Reading a designed interface on the ribosomal silencing factor RsfS, one mutant at a time

The target here is RsfS, the ribosomal silencing factor, from a member of the Bacteroidota; the sequence shown may be only one domain of it. RsfS proteins are known for binding the large ribosomal subunit and keeping it from joining the small one. The binder is a minibinder of 63 residues.

Target sequence: MTGNKSEVILTDKLVKAVIEGIQEKKGKNITILDLRCIENSIAEYFVICEGDSNIHVDAVAESVEEVVRKNAGEKPLHVEGRENAEWILLDYLDVVVHVFQSATRHYYNLEDLWADADRADIENLF

Starting binder sequence: MTKEQYDELMELVEELESLGDNSILVRSIKPPIIENYGKENEPAERLYKPIKRILKYFLKKLQ

Folding the sequences together gives this model.
């Protein structure tokens, strides 16, 4: 069930680069929401992950920016939340990356809001 | 979600828009509100609180 859709999600160049950036700094619990089947969706994908602290969250977001620039040639259109690093949002238009501290991720629970999206979860590398 | 819940959420969206909010996340939340108006199924009933929390988060950032 998830294999075919997970394979398509993982071959998108921008999504792949985002995942690589997260994994480079050991970002955890990566979830990709494929919003393409949701009517009137503005973004194609949300990539959601978490870090253990504000310093970790910041490092993960910085790694995503670096890896996406190198491997996909993209810069974010907008970056939100870097000051506190409780929830950093990187807006690449088609892909929106959410890097949360774990407690903040559970509090806002974006996955439930888009529960109808096709979902892929990436195993942690640790 | 009930009419009362829908009206409350849309008032928050409208307030954010009037203050100049153009974030991708707030724009992405608007369709789920519209699509779930009048629906009483379990997902529609559970969307209200998470959406309200997110909208209030963004509203606080503009004030």
């Amino acid at each position: 069930m998830t294999g075919n859709k997970s394979e398509v999600i993982l071959t998108d160049k921008l999504v792949k680069a985002v995942i690589e950036g997260i994994q480079e700094k050991k970002g955890k619990n990566i979830t990709i929401l494929d919003l393409r089947c949701i009517e009137n969706s503005i973004a194609e994908y949300f990539v959601i992950c978490e870090g253990d602290s504000n310093i970790h969250v910041d490092a993960v977001a910085e790694s995503v920016e670096e890896v996406v620039r190198k491997n996909a040639g993209e810069k974010p259109l907008h970056v939100e939340g870097r000051e506190n690093a409780e929830w950093i949002l990187l807006d690449y238009l088609d892909v929106v990356v959410h890097v949360f501290q774990s407690a903040t991720r559970h509090y806002y629970n974006l996955e439930d809001l888009w529960a109808d999206a096709d979902r892929a979860d990436i195993e942690n590398l640790f | 979600m009930t009419k009362e819940q829908y009206d409350e959420l849309m008032e928050l969206v409208e307030e954010l828009e009037s203050l100049g909010d153009n974030s991708i996340l707030v724009r992405s939340i608007k369709p789920p509100i519209i699509e779930n108006y009048g629906k009483e199924n379990e997902p529609a009933e559970r969307l209200y609180k998470p959406i309200k929390r997110i909208l209030k988060y963004f509203l606080k950032k503009l004030q």

No laboratory measurements went into what follows: the structures and the binding effects are all computational predictions.

The site on the target combines greasy, aromatic and charged surface. Its strands supply Phe46, Glu80, Trp87, Leu89, Asp91, Val96 and His98. Its helices supply Tyr107, Tyr108, Leu110, Asp112 and Leu113, and nearby loops add Ile38, Glu39, Asn40, Ile42, Asn109, Trp114, Ala115 and Asp116. The binder meets this surface with its second and third helices. From the second, binder Ile24 sits against target Ile42, Asp91 and Val96, Leu25 nestles among Phe46, Trp87 and Trp114, and Ile29 covers Leu113 and Trp114. From the third, Leu47 and Ile51 rest on Leu113, Ile54 on Leu110, and Tyr57 on Trp87 and Tyr108. At the edges, binder Arg53 hydrogen-bonds to the backbone of target Tyr107, and binder Lys61 forms a salt bridge with target Glu80.

Each mutant below is compared with the reference, meaning the best design up to that point. At the outset, that is the starting design.

The first mutant combines P31M, E35F and K61Y. In the reference, binder Pro31 lies against target Asn40, Glu35 sits uncomfortably near the like-charged Glu39, and Lys61 holds the salt bridge with Glu80. The triple mutant is predicted to bind more weakly, so the reference stays. None of the three new side chains settles into a reliable modelled position. Tyrosine cannot replace the positive charge of Lys61, which may be part of the cost, but the three changes are not separated.

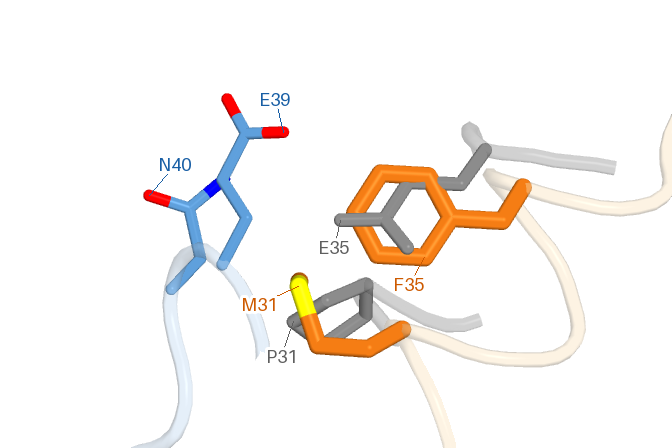
Close-up of P31M and E35F beside target residues Glu39 and Asn40, with the old side chains in gray, the new ones in orange and the target in blue. These views use one predicted model apiece and draw its polar contacts as dashes; the text follows the consensus of the predictions, so the two can differ.

Next come L25Y, S28T and E35D together. Binder Leu25 fills a space between target Phe46, Trp87 and Trp114, Ser28 also touches Trp114, and Glu35 is the residue near Glu39. Predicted binding is reduced, and the reference is kept. The model places none of the new side chains with confidence. Tyrosine is larger and more polar than leucine, so it may suit this greasy spot poorly; E35D, for its part, leaves a negative charge facing Glu39.

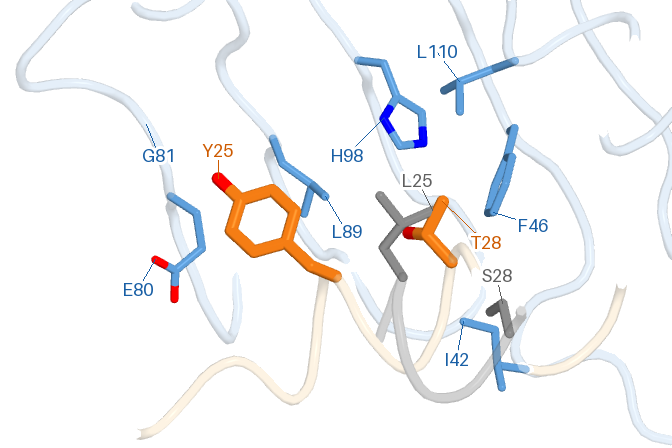
Close-up of L25Y and S28T with target residues Ile42, Phe46, Glu80, Gly81, Leu89, His98 and Leu110.

Another mutant pairs L25Y with R53E and Y57L. Besides Leu25, this alters binder Arg53, which both hydrogen-bonds to the backbone of target Tyr107 and lies against that residue, and binder Tyr57, which covers Trp87 and Tyr108. This mutant, too, is predicted to bind more weakly and is set aside. The positions of all three replacements are uncertain. R53E reverses a charge and Y57L removes an aromatic ring, and either could contribute, but the combination does not say how much.

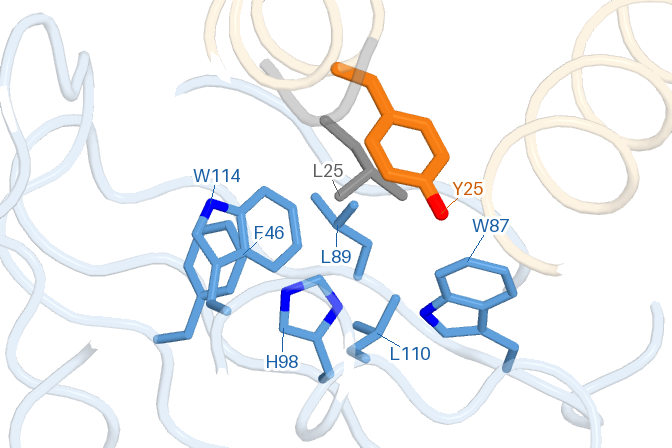
Close-up of L25Y, laid onto the earlier design's pose, with target residues Phe46, Trp87, Leu89, His98, Leu110 and Trp114.

R53Q is then tried alone. The arginine it replaces makes the hydrogen bond to the backbone of Tyr107 and packs beside that tyrosine. The change is predicted to impair binding, and the reference keeps its arginine. Gln53 has no dependable modelled position here. Glutamine is shorter and uncharged, so in this setting it may not make up for what arginine provided.

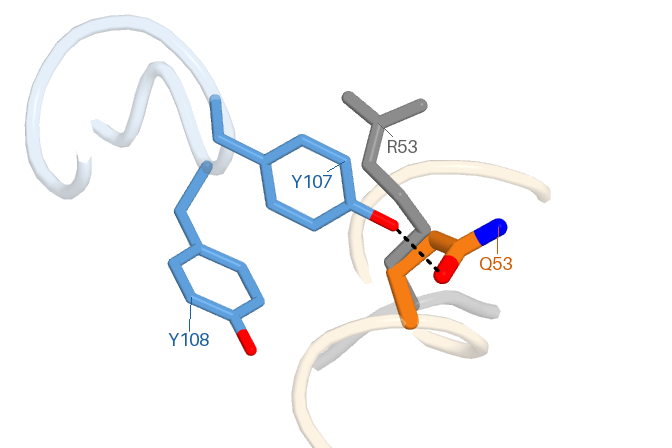
Close-up of R53Q with target residues Tyr107 and Tyr108.

R27Y is also a single change. Binder Arg27, on the second helix, only grazes target Ile42. Predicted binding is reduced, and the reference does not change. The tyrosine is not placed reliably. Since the arginine had so little contact to lose, the contacts do not really explain the result.

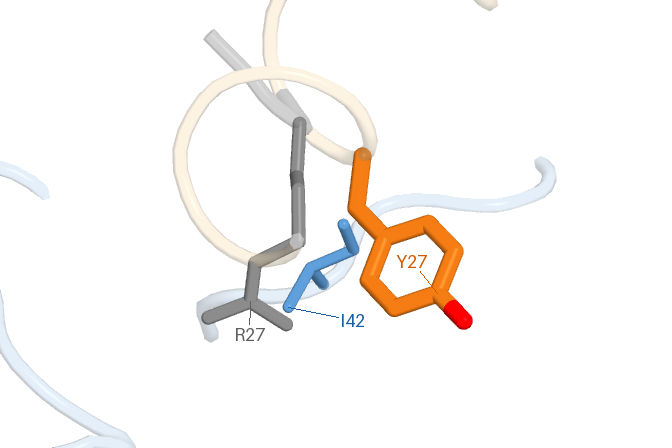
Close-up of R27Y, laid onto the earlier design's pose, with target residue Ile42.

L25V returns to the greasy spot, this time alone. The leucine it replaces touches target Phe46, Trp87 and Trp114, and valine is a smaller side chain of the same water-avoiding kind. The mutant is predicted to bind more weakly, so Leu25 stays. Val25 finds no trustworthy position in the model. A likely reason is size: the shorter side chain probably fills less of the space between those aromatic residues.

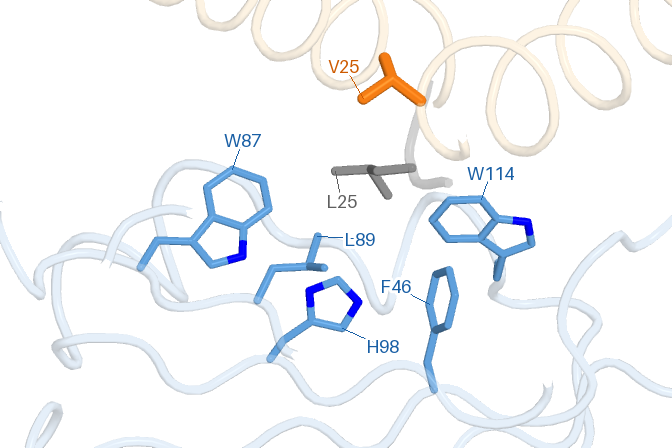
Close-up of L25V, laid onto the earlier design's pose, with target residues Phe46, Trp87, Leu89, His98 and Trp114.

The following mutant carries R27Y, L47I and K61R. Arg27 has its slight touch on target Ile42, binder Leu47 rests on Leu113, and Lys61 pairs with Glu80. The trio is predicted to impair binding and is not carried forward. Again the new side chains are left without clear positions. K61R keeps the positive charge and L47I keeps a greasy side chain of the same size, so neither has an obvious chemical fault. R27Y was unfavorable by itself, though its share here cannot be measured.

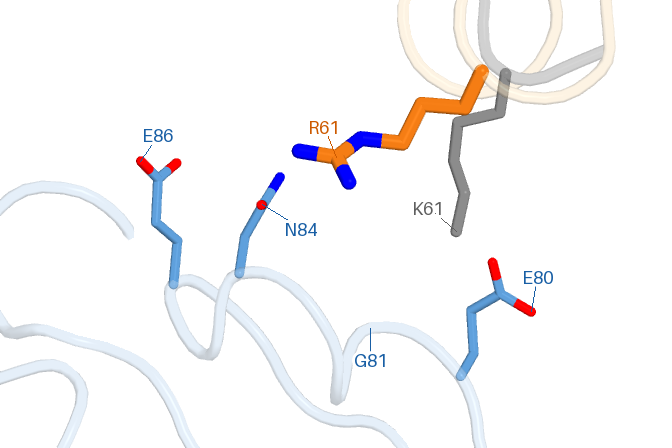
Close-up of K61R, laid onto the earlier design's pose, with target residues Glu80, Gly81, Asn84 and Glu86.

I24K, R53L and Y57S change three contact residues at once. Binder Ile24 lies against target Ile42, Asp91 and Val96, Arg53 bonds to the backbone of Tyr107, and Tyr57 covers Trp87 and Tyr108. Predicted binding is reduced, leaving the reference as it was. No new side chain is confidently placed. The mutant puts a charge where a greasy residue sat and swaps a large ring for a tiny side chain; both are plausible losses, but they are not isolated.

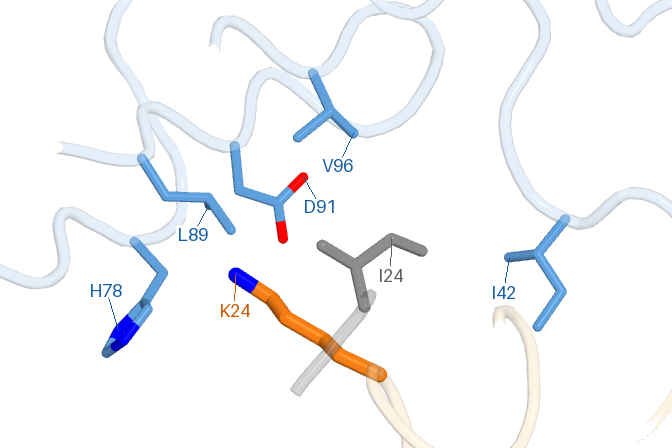
Close-up of I24K, laid onto the earlier design's pose, with target residues Ile42, His78, Leu89, Asp91 and Val96.

F58Y adds a single hydroxyl group to a binder phenylalanine on the third helix that has only a slight touch on target Trp87. The mutant is predicted to bind much more tightly, and it becomes the new reference. Tyr58 now hydrogen-bonds to target Glu80 and packs against it. The likely reason is simple: phenylalanine has no polar group to offer the glutamate, while tyrosine does and still keeps its ring.

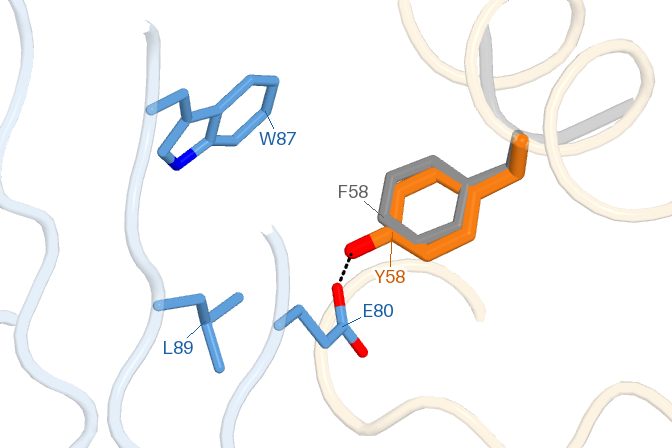
Close-up of F58Y with target residues Glu80, Trp87 and Leu89.

On that background come L47M, I51M and R53Q. Binder Leu47 and Ile51 both rest on target Leu113, while Arg53 hydrogen-bonds to the backbone of Tyr107 and now lies against both Tyr107 and Tyr108. The triple mutant is again predicted to bind much more tightly, and all three changes enter the reference. Both methionines keep the contact with Leu113, and Gln53 hydrogen-bonds to Tyr107 while still covering the two tyrosines. Elsewhere, binder Ile29 gains contact with Leu113, Pro50 with Asp112 and Ile54 with Trp87. Methionine's flexible, greasy side chain may help the helix settle against Leu113. R53Q looked unfavorable alone in the starting design, so its value may depend on its surroundings, and the three contributions remain unseparated.

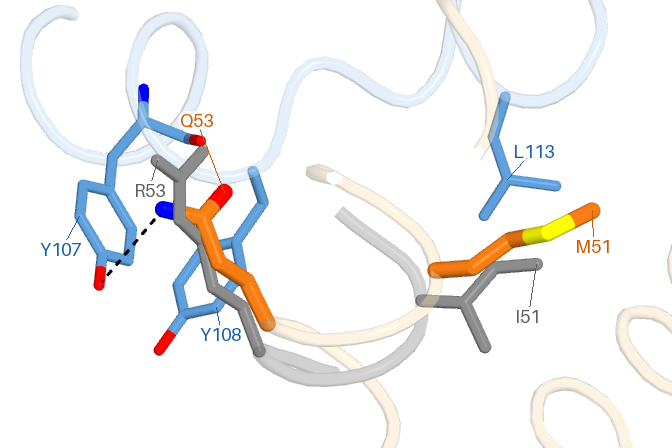
Close-up of R53Q and I51M with target residues Tyr107, Tyr108 and Leu113.

Y57E tests one position alone. Binder Tyr57 sits against target Trp87 and Tyr108. With glutamate there, the design is predicted to bind much more weakly, and the reference keeps its tyrosine. Glu57 has no reliable modelled position. The probable cause is the loss of the aromatic ring, which a smaller, negatively charged side chain cannot replace beside two aromatic residues.

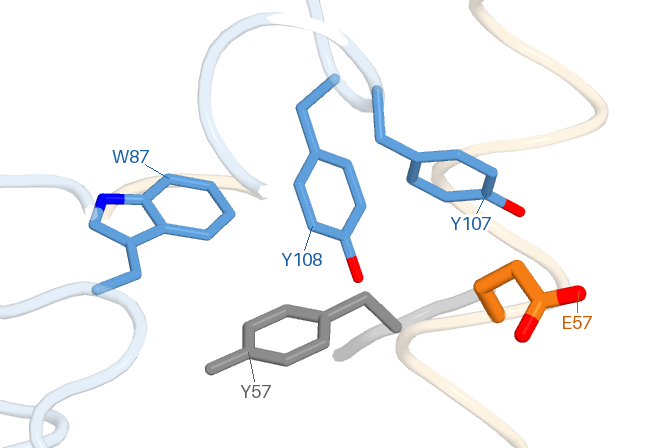
Close-up of Y57E with target residues Trp87, Tyr107 and Tyr108.

Q53W changes the recently introduced glutamine, which hydrogen-bonds to target Tyr107 and lies along Tyr107 and Tyr108. The tryptophan is predicted to impair binding by a large margin, so Gln53 remains. The model does not find a clear place for the new ring system. Aromatic neighbors might seem to invite it, but tryptophan is bulky and rigid, and it may simply be too big for this position.

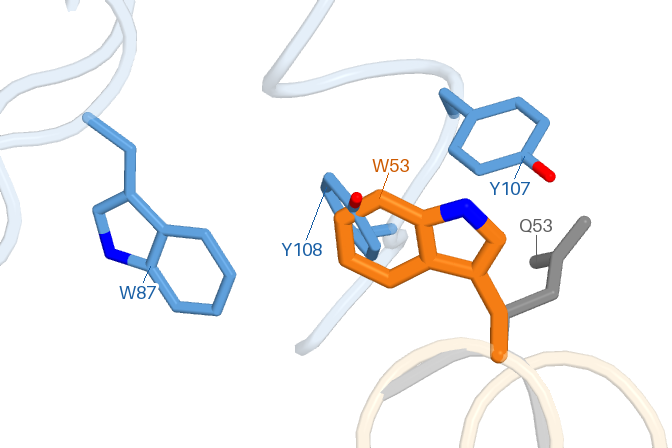
Close-up of Q53W, laid onto the earlier design's pose, with target residues Trp87, Tyr107 and Tyr108.

P32L, N36L and P43Y fall at the margins of the interface. Binder Pro32 makes light contact with target Trp114, Asn36 has no lasting contact, and Pro43 just reaches Ala115 and Asp116. Even so, predicted binding is greatly reduced, and the mutant is dropped. The replacements have no settled positions. Few direct contacts were at stake; since proline restrains the backbone, losing two of them may disturb the binder's own shape.

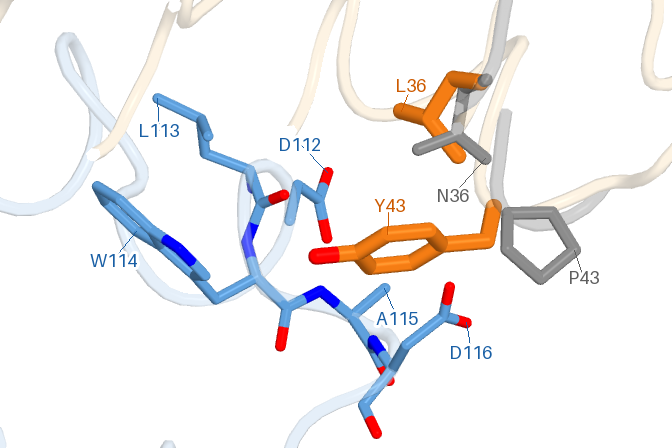
Close-up of P43Y and N36L, laid onto the earlier design's pose, with target residues Asp112, Leu113, Trp114, Ala115 and Asp116.

Q53G strips position 53 of its side chain, and with it the source of the contacts to target Tyr107 and Tyr108. The mutant is predicted to bind more weakly, and glutamine stays in the reference. Gly53 keeps only a faint touch on Tyr108, although binder Pro32 gains firmer contact with Trp114. That gain apparently does not compensate for a residue with no side chain to hydrogen-bond or cover the tyrosines.

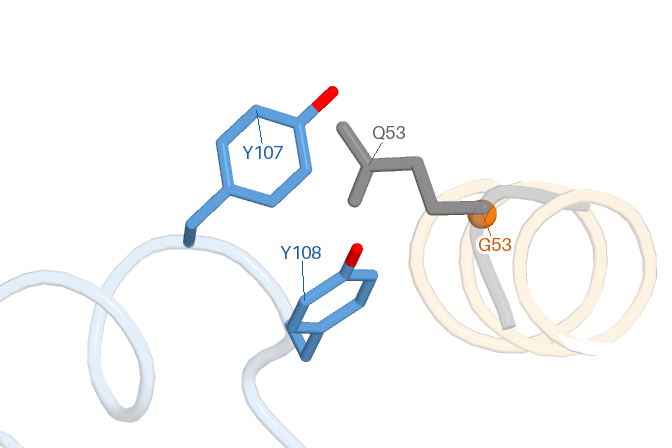
Close-up of Q53G with target residues Tyr107 and Tyr108.

P32F, R46H and M47K are made together. Binder Pro32 is the light neighbor of target Trp114, Arg46 forms a salt bridge with Asp112 and packs against it, and Met47 covers Leu113. The mutant is predicted to bind much more weakly, so the reference stands. None of the new side chains is placed with confidence. Setting a charged lysine against greasy Leu113 is one plausible problem, and weakening the positive partner of Asp112 is another.

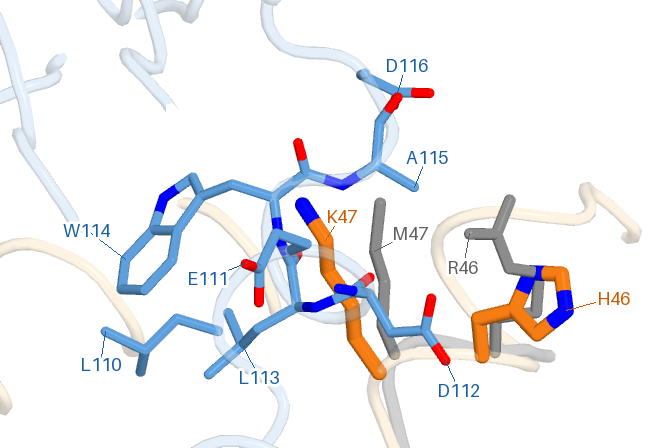
Close-up of M47K and R46H, laid onto the earlier design's pose, with target residues Leu110, Glu111, Asp112, Leu113, Trp114, Ala115 and Asp116.

S28I, Y58K and K61Y touch both ends of the site. Binder Ser28 sits by target Trp114, while Tyr58 and Lys61 both engage Glu80, one by a hydrogen bond and the other by a salt bridge. The combination is predicted to impair binding severely and is not kept. All three new positions are unclear. The mutant still has one lysine and one tyrosine near Glu80, but at exchanged positions, which suggests that placement matters as well as charge. S28I may also play a part.

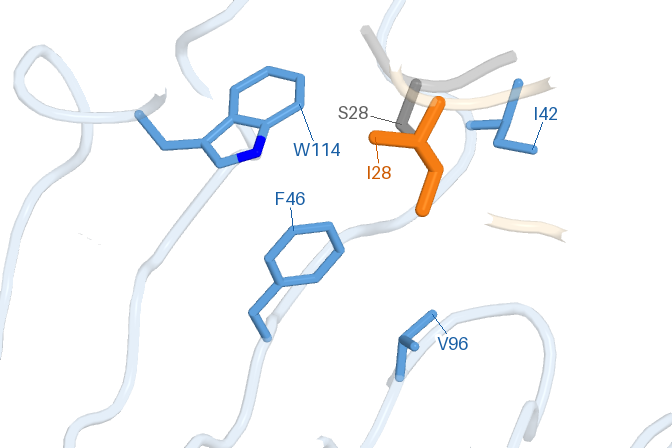
Close-up of S28I with target residues Ile42, Phe46, Val96 and Trp114.

S23G, R27E and I54L form another triple. Binder Ser23, in a loop, skims target Glu80, Arg27 does the same to Ile42, and Ile54 lies against Trp87, Tyr108 and Leu110. Predicted binding is much reduced, and the reference is unchanged. No replacement has a dependable position. R27E reverses a charge, while I54L keeps size and greasiness and changes only the shape; the contacts do not show which change matters most.

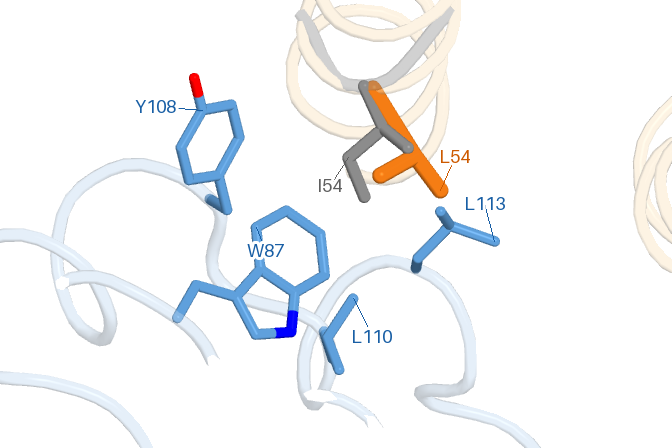
Close-up of I54L, laid onto the earlier design's pose, with target residues Trp87, Tyr108, Leu110 and Leu113.

The best design overall is therefore the one carrying F58Y, L47M, I51M and R53Q, predicted to bind much more tightly than the start.

Final binder sequence: MTKEQYDELMELVEELESLGDNSILVRSIKPPIIENYGKENEPAERMYKPMKQILKYYLKKLQ

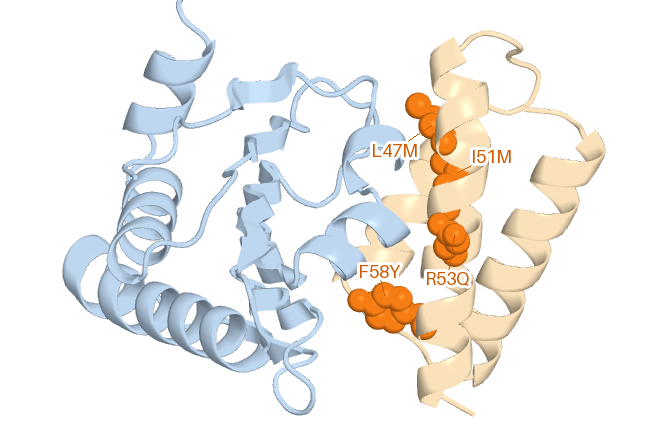
The whole final complex, with the target in pale blue, the binder in pale orange and the side chains that differ from the start shown as orange spheres.

What do the predictions favor against this target? On the binder's second helix, they favor a greasy side chain of the right size at position 25, among target Phe46, Trp87 and Trp114. Leucine suits it; valine alone is worse, and tyrosine appears only in weaker combinations. Ile24 and Ile29 extend this greasy face, though lysine at 24 was tried only alongside other changes.

On the third helix, positions 47, 51 and 54 call for greasy side chains over target Leu113, Leu110 and Trp87. Methionine at 47 and 51 belongs to the best design, but its separate benefit is unproven. Position 57 wants an aromatic ring against Trp87 and Tyr108, and glutamate there is clearly unfavorable. Position 53 favors a side chain that can hydrogen-bond at Tyr107 without excessive bulk. Glutamine works in the final design, where glycine and tryptophan are both worse, yet arginine was better in the original one.

The charged rim needs matching partners. Tyrosine at 58 is the best-supported single change, giving target Glu80 a hydrogen bond, while Lys61 offers it a positive charge and Arg46 does the same for Asp112. The things to avoid are charges set against the greasy patches, lost aromatic cover over Trp87 and Tyr108, and casual replacement of prolines at the edge, although that last caution rests on combined changes. Glu35 still sits near like-charged Glu39, a blemish that no mutant here tested alone.